Student: The target is an ankyrin repeat domain-containing protein from an unclassified Nitratiruptor, possibly just one domain of it: MTVPTAFFEKVLKPDISSILELASMNEMIYQYNFDITTLNNRDYKQRNALFYAIYFNNLENCKFLLKNKISLWVEPQYHALDFARSLRNKKCYDYILLFLNNKYIFS

The starting design is an 82-residue minibinder: SLEELLKKADPNMSPEEKEKLAEEFVKVLLKTYGGEGIGKTKAMRYLEKAKENDPENAEVYNLAMKKIIKKFKIDRKAWDNQ

The predicted pose of the binder on its target:
């Protein structure tokens, strides 16, 4: 390590991480060396990364995922708005509504 | 019926005609899927698919989706009163 100031020492983190794995661990996805091709992966319960971002009330992960066009169907038949409502997750719900409103005003 | 509404859609419609058709889509979709939470998201799913399959009429489908988003905003305000 040439200069320790402001340099991160993330020696135990994987070189390339799945977005789904990061979201499921409530890790801030943008801070890692992630593999964007895993954006649309689902776990064995058919849940995508947006499911976990909403589950953990992680607004920054919600924003990242939606800006990258992740599916709003957090399970095949379960919409992110309905899921956020069921959890009373106002932060993610409000952002998802804002995202959808902007999508249809200017598209 | 939804099929009849899809056939009515015409990109050359006036803004007033597009608005009226969007209102008809919302009315029929919410009657079909129910007006409560999951019904509104199913209506959004239908309109997204319609837009994908018929991009020339995207304005009508966007108008309809925007009306459904307004209903979600009304529902959201109800949370604050609970």
């Amino acid at each position: 390590m040439t200069v320790p100031t402001a340099f991160f020492e993330k020696v135990l983190k994987p070189d390339i991480s799945s977005i789904l794995e990061l979201a499921s661990m409530n890790e801030m996805i943008y801070q890692y060396n992630f593999d964007i091709t895993t954006l649309n992966n689902r776990d064995y319960k058919q849940r995508n990364a947006l499911f976990y971002a909403i589950y953990f009330n992680n607004l920054e992960n919600c924003k990242f995922l939606l800006k990258n066009k992740i599916s709003l169907w957090v399970e095949p038949q379960y919409h992110a708005l309905d899921f956020a409502r069921s959890l009373r997750n106002k932060k993610c719900y409000d952002y998802i509504l804002l995202f959808l409103n902007n999508k249809y005003i200017f598209s | 019926s939804l099929e009849e509404l899809l056939k009515k859609a015409d990109p050359n419609m006036s803004p007033e005609e597009k608005e009226k058709l969007a209102e008809e889509f919302v009315k029929v979709l919410l009657k079909t899927y129910g007006g409560e939470g999951i019904g509104k998201t199913k209506a959004m799913r239908y309109l997204e698919k319609a837009k994908e399959n018929d991009p020339e009429n995207a304005e009508v489908y966007n108008l309809a989706m925007k009306k459904i988003i307004k209903k979600f905003k009304i529902d959201r305000k109800a949370w604050d009163n609970q």

How does it sit?

Tutor: All structures and outcomes here are computed predictions, untested by experiment. The binder's third helix lies against target W73, H79, D82 and Y104. Its fourth crosses target L81, L97 and L100 and reaches a patch around R85, K90 and Y93.

Student: What happens with W79Q and Q82W in the binder?

Tutor: W79 packs against target R85, R88, K90 and Y93, and Q82 hydrogen-bonds to target R88. Predicted affinity is far lower, with no reliable pose. A broad ring probably suits those long, positive side chains, though either edit could be responsible.

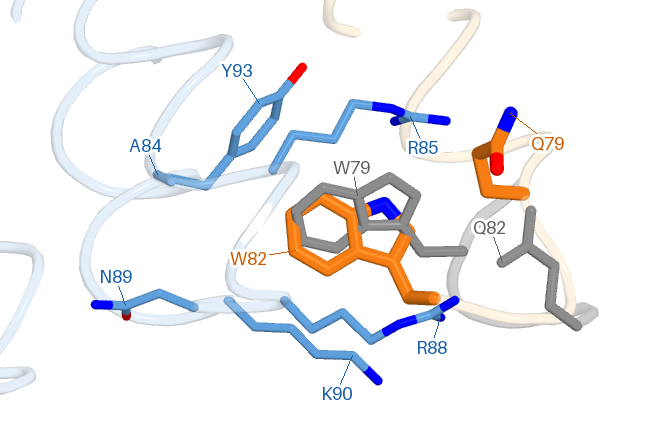
W79Q and Q82W near target R85, R88, K90 and Y93, with old side chains gray, new ones orange and target residues blue. Only one of the repeated predictions is pictured each time, with dashes for its possible hydrogen bonds; only those that persist from model to model count as bonds in the text.

Student: And M65Q with F72Y?

Tutor: M65 rests on target Y104, and F72 on target L81 and L97. This variant is expected to be a much weaker binder. Q65 keeps its contact, while Y72 leaves L97 and its backbone hydrogen-bonds to target Y93. Both edits add polarity against greasy surfaces, a plausible cost.

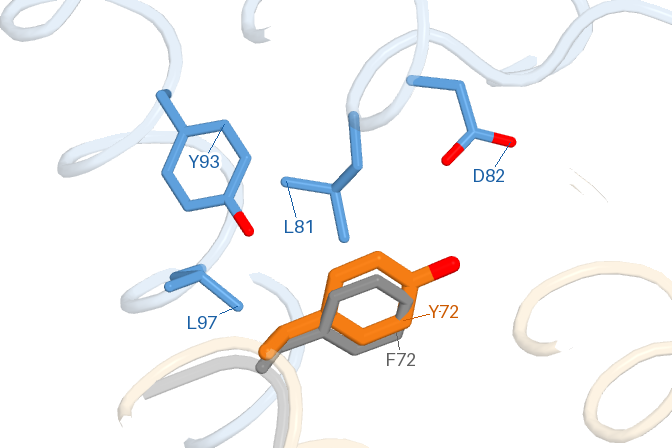
F72Y with target L81, Y93 and L97.

Student: What about K73S and Q82Y?

Tutor: K73 leans on target N101, and Q82 bonds to target R88. Predicted affinity is much lower, and the placement is uncertain. Serine may be too short to reach N101, but the tyrosine could also matter.

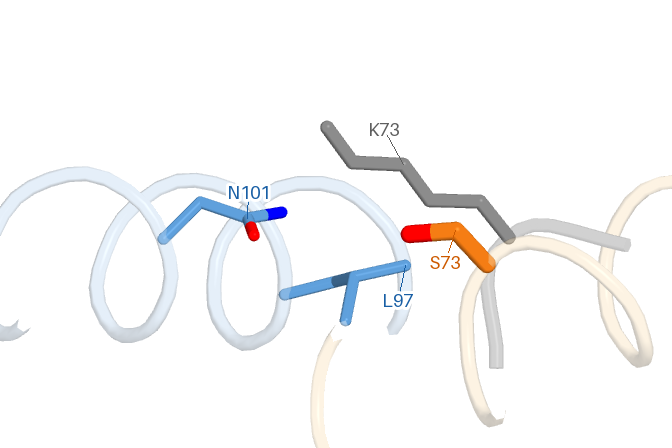
K73S with target L97 and N101.

Student: How do T41S and R76K fare?

Tutor: T41 touches target H79 and hydrogen-bonds to D82. R76 packs against target K90 and Y93 and forms a salt bridge with D94. The result is expected to be a far weaker binder, without a dependable pose. The hydroxyl and charge survive, so side-chain shape may matter.

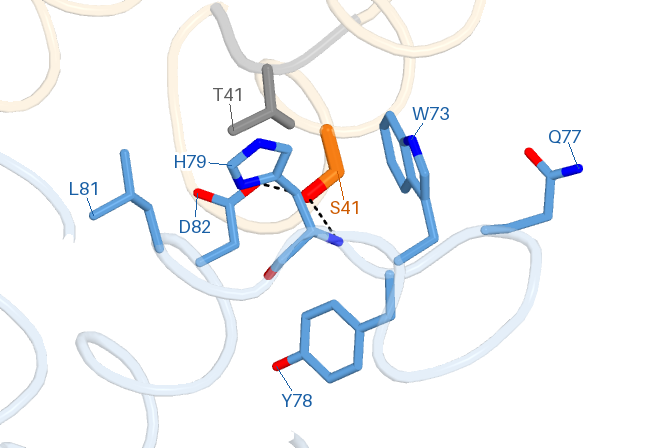
T41S with target W73, H79 and D82.

Student: And I38P with F72M?

Tutor: I38 only grazes target D82, and F72 covers target L81 and L97. Predicted affinity is higher, making this the best design so far. P38 packs against D82, and M72 keeps both leucines. Proline may settle the helix's start, or flexible methionine may fit better; their effects can't be separated.

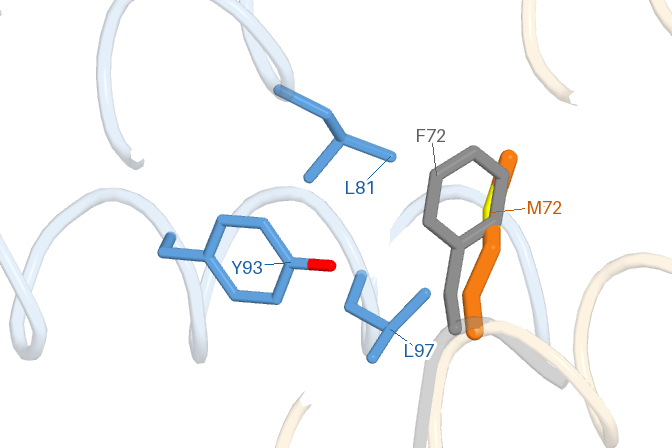
F72M with target L81, Y93 and L97.

Student: With those carried forward, what do I69F and W79Y do?

Tutor: I69 nestles among target L100, N101 and Y104, while W79 spans the patch around target K90. Predicted affinity is far lower than for the best design so far, and no convincing pose emerges. Phenylalanine may crowd its site, or tyrosine cover too little.

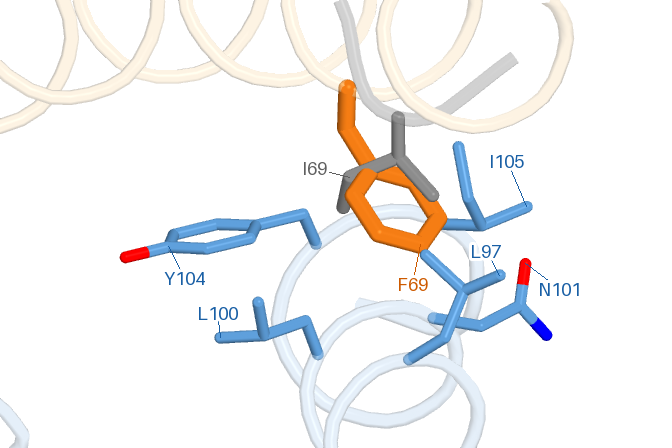
I69F with target L100, N101 and Y104.

Student: What about E48A and R76T?

Tutor: E48 pairs with target K103 and hydrogen-bonds to Y104; R76 pairs with target D94. This is expected to be a weaker binder. A48 still touches Y104 and T76 touches target Y93, but both salt bridges disappear, which likely outweighs the new contacts nearby with target I105.

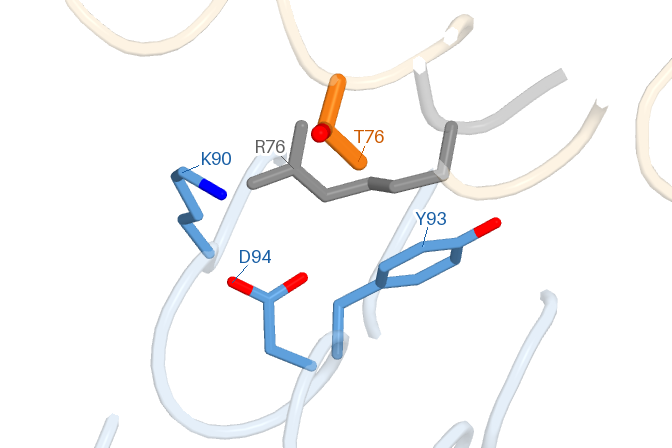
R76T with target K90, Y93 and D94.

Student: And R45W with W79I?

Tutor: R45 lies on target W73 and hydrogen-bonds to the backbone of P76, while W79 covers target R85, R88, K90 and Y93. Predicted affinity is much lower, with no trustworthy pose. Every replacement of W79 so far fares badly, suggesting its large ring matters, though each has a companion edit.

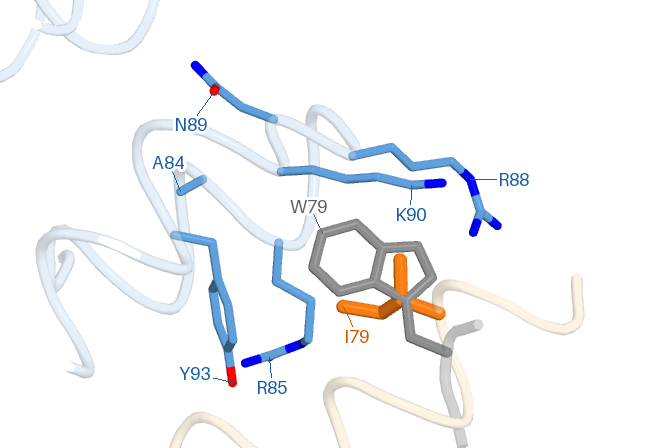
W79I with target R85, R88, K90 and Y93.

Student: How about G37R and M44D?

Tutor: G37 brushes target D82, and M44 rests on target Y104. The pair gives what is expected to be a far weaker binder. R37 presses against target R85, positive beside positive. D44 hydrogen-bonds to target H79 and Y104, but perhaps not well enough to repay shielding its charge from water.

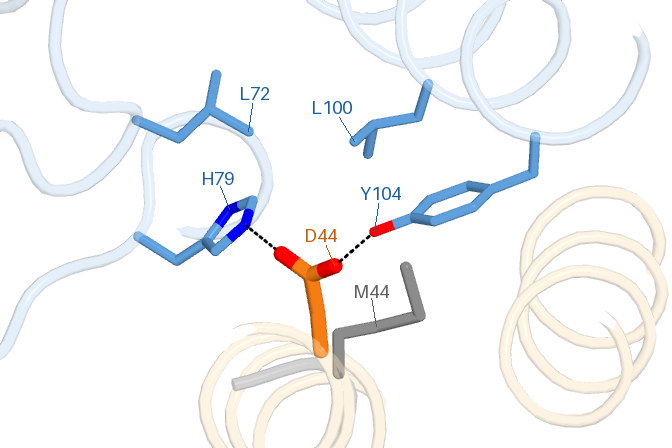
M44D with target H79, L100 and Y104.

Student: And T41A with M44Y?

Tutor: T41 bonds to target D82, and M44 touches target Y104. Predicted affinity is far lower, and the pose is unresolved. Alanine cannot make threonine's hydrogen bond, and tyrosine may be too bulky.

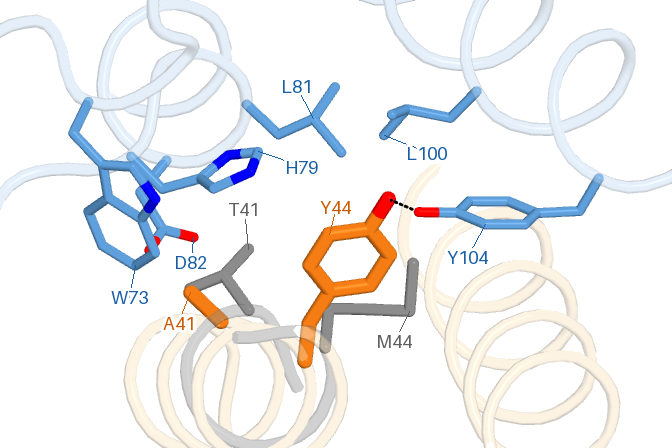
T41A and M44Y with target H79, D82 and Y104.

Student: What do R45N and R76E do?

Tutor: R45 meets target W73 and P76; R76 meets target K90, Y93 and D94. This variant is expected to be a weaker binder. N45 keeps W73 but loses the backbone bond. E76 hardly reaches K90 and gives up the D94 salt bridge, so reversing the charge seems to gain little.

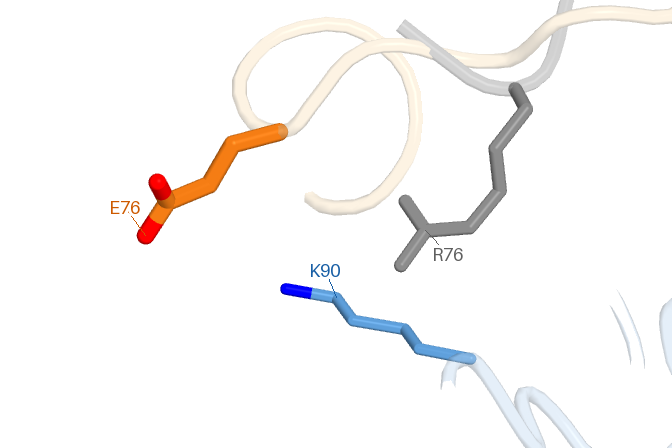
R76E with target K90, the old binder laid onto the new pose.

Student: And K51A with R76A?

Tutor: K51 skims target Y104 and S107, and R76 pairs with target D94. Predicted affinity is much lower. A51 makes no lasting contact, and A76 keeps only target Y93. Losing arginine's reach probably contributes, and binder E48, K66 and K73 lose polar contacts too.

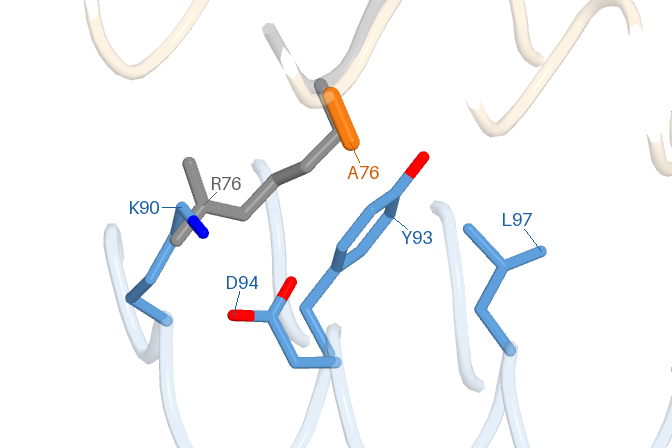
R76A with target K90, Y93 and D94.

Student: What about E48R and M72F?

Tutor: E48 pairs with target K103, and M72 lies on target L81 and L97. Expect a far weaker binder, with no credible pose. The starting design accommodates F72, so suspicion falls more on placing arginine near positive K103.

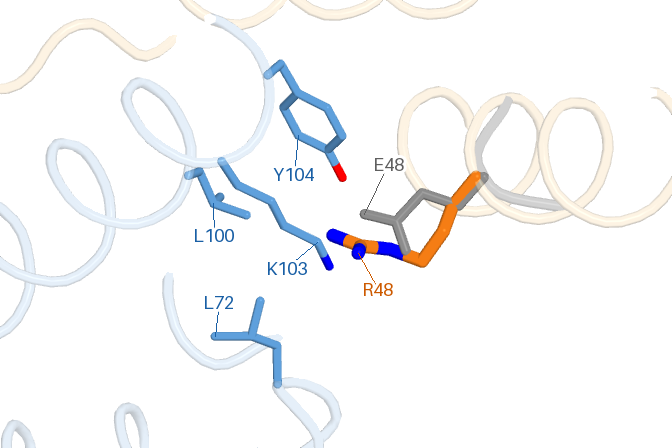
E48R with target K103 and Y104, the variant laid onto the earlier design's pose.

Student: And G37L with M65I?

Tutor: G37 scarcely meets target D82, and M65 sits on target Y104. This is expected to be a stronger binder, and it becomes the best design so far. L37 packs against target L81, D82 and R85, while I65 keeps Y104. Filling the space beside glycine is the likeliest gain, though neither edit appears alone. Binder M44's packing on Y104 and E48's salt bridge are lost, so neither seems essential.

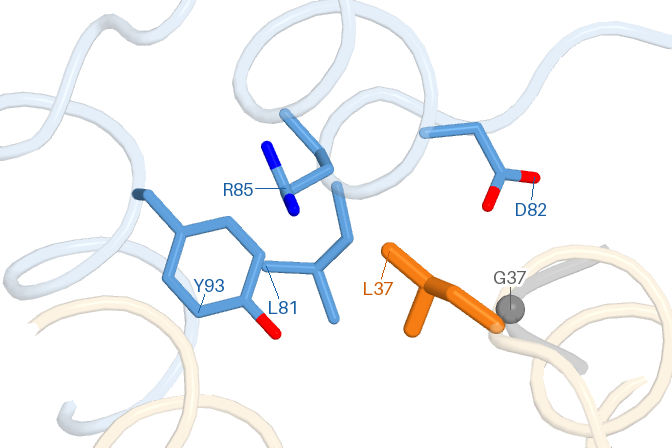
G37L with target L81, D82 and R85.

Student: Building on that, what about I65V and D80M?

Tutor: I65 touches target Y104, and D80 forms a salt bridge with target K90. Predicted affinity is far lower. V65 keeps its contact. M80 packs against K90 and bonds to it through the backbone, but binder R76 and W79 lose their hold on that lysine. The negative charge may help position it.

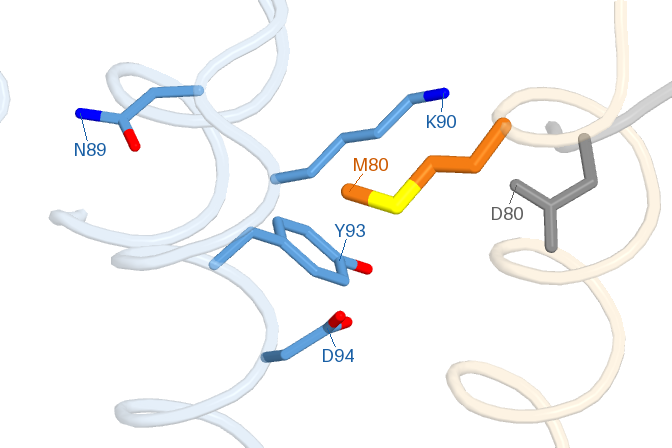
D80M with target K90, Y93 and D94.

Student: And I69T with R76F?

Tutor: I69 contacts target L100, N101 and Y104, and R76 pairs with target D94. The variant is expected to be a much weaker binder, and its pose is in doubt. Threonine offers less greasy surface, and phenylalanine cannot form a salt bridge; either could hurt.

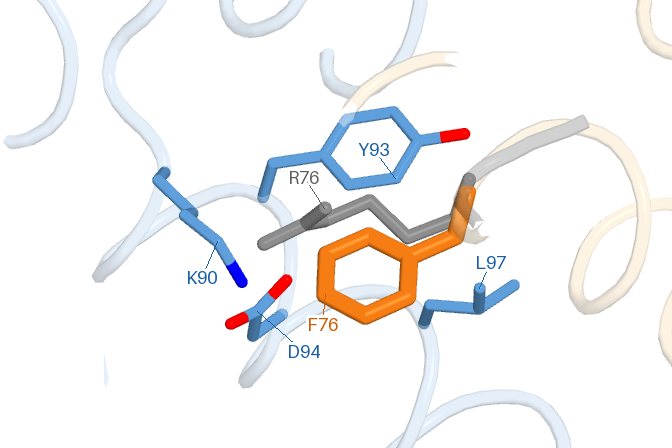
R76F with target K90, Y93 and D94.

Student: How do L37Q and I69W fare?

Tutor: L37 lies against target L81, D82 and R85, and I69 against target L100, N101 and Y104. Predicted affinity is much lower. Q37 hydrogen-bonds to target L81's backbone, D82 and Y93. W69 spreads onto target L81, L97 and I105, while binder M72 loses both leucines. The big ring may displace its neighbour, so extra contacts need not mean a better fit.

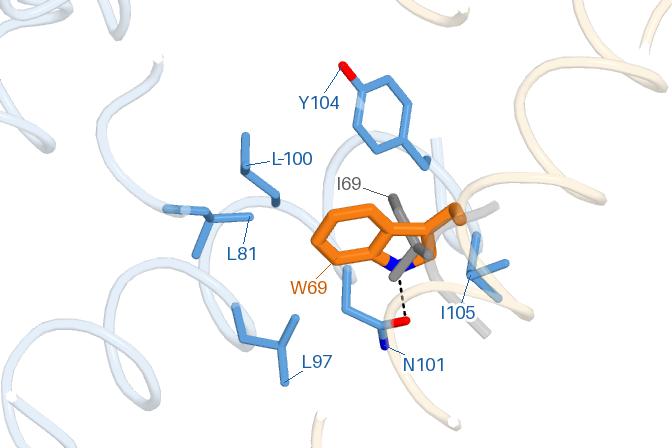
I69W with target L81, L97, L100 and Y104.

Student: And L37M with M44Q?

Tutor: L37 contacts target L81, D82 and R85, while M44 now just grazes target H79 and L100. This is expected to be a far weaker binder. Q44 stays at the margin, and both M37 and binder P38 lose D82. These modest changes don't clearly explain so large a drop.

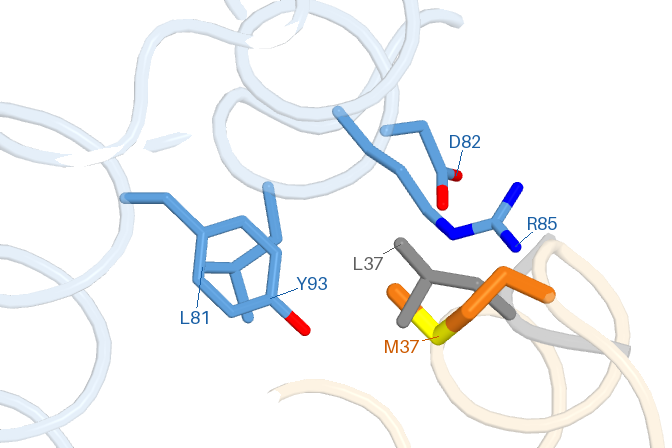
L37M with target L81, D82 and R85.

Student: Which design is best overall?

Tutor: The one carrying G37L, I38P, M65I and F72M. It has a confidently modelled interface and far higher predicted affinity than the start: SLEELLKKADPNMSPEEKEKLAEEFVKVLLKTYGGELPGKTKAMRYLEKAKENDPENAEVYNLAIKKIIKKMKIDRKAWDNQ

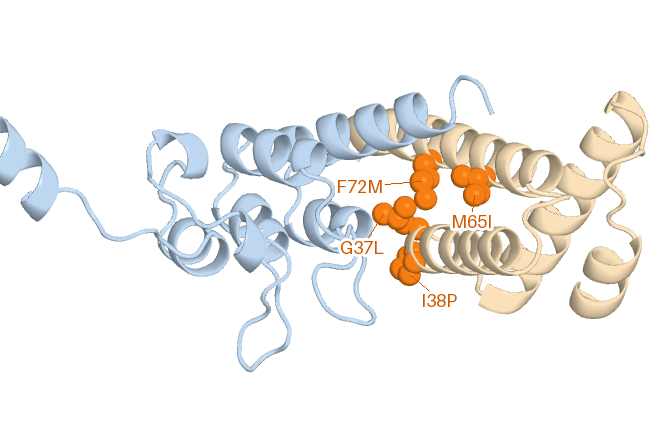
The final complex, target pale blue and binder pale orange, with side chains that differ from the start as orange spheres.

Student: So what does this target want from a binder?

Tutor: The edits come in pairs, so single positions remain inferences. The predictions favor nonpolar side chains of moderate size along the target's greasy stretch: binder L37 and M72 at target L81, M72 also at L97, and I65 and I69 at Y104. They favor a broad ring, binder W79, against target R85, R88, K90 and Y93.

Around these, they favor binder R76 paired with target D94, binder D80 with target K90, and binder T41 and P38 at target D82. Binder R45, E48 and K73 supply hydrogen bonds to target P76, Y104 and N101, respectively. The predictions argue against shrinking W79, replacing R76, putting aromatic bulk at binder position 69, making the nonpolar contacts polar, or adding positive charge beside target R85 or K103.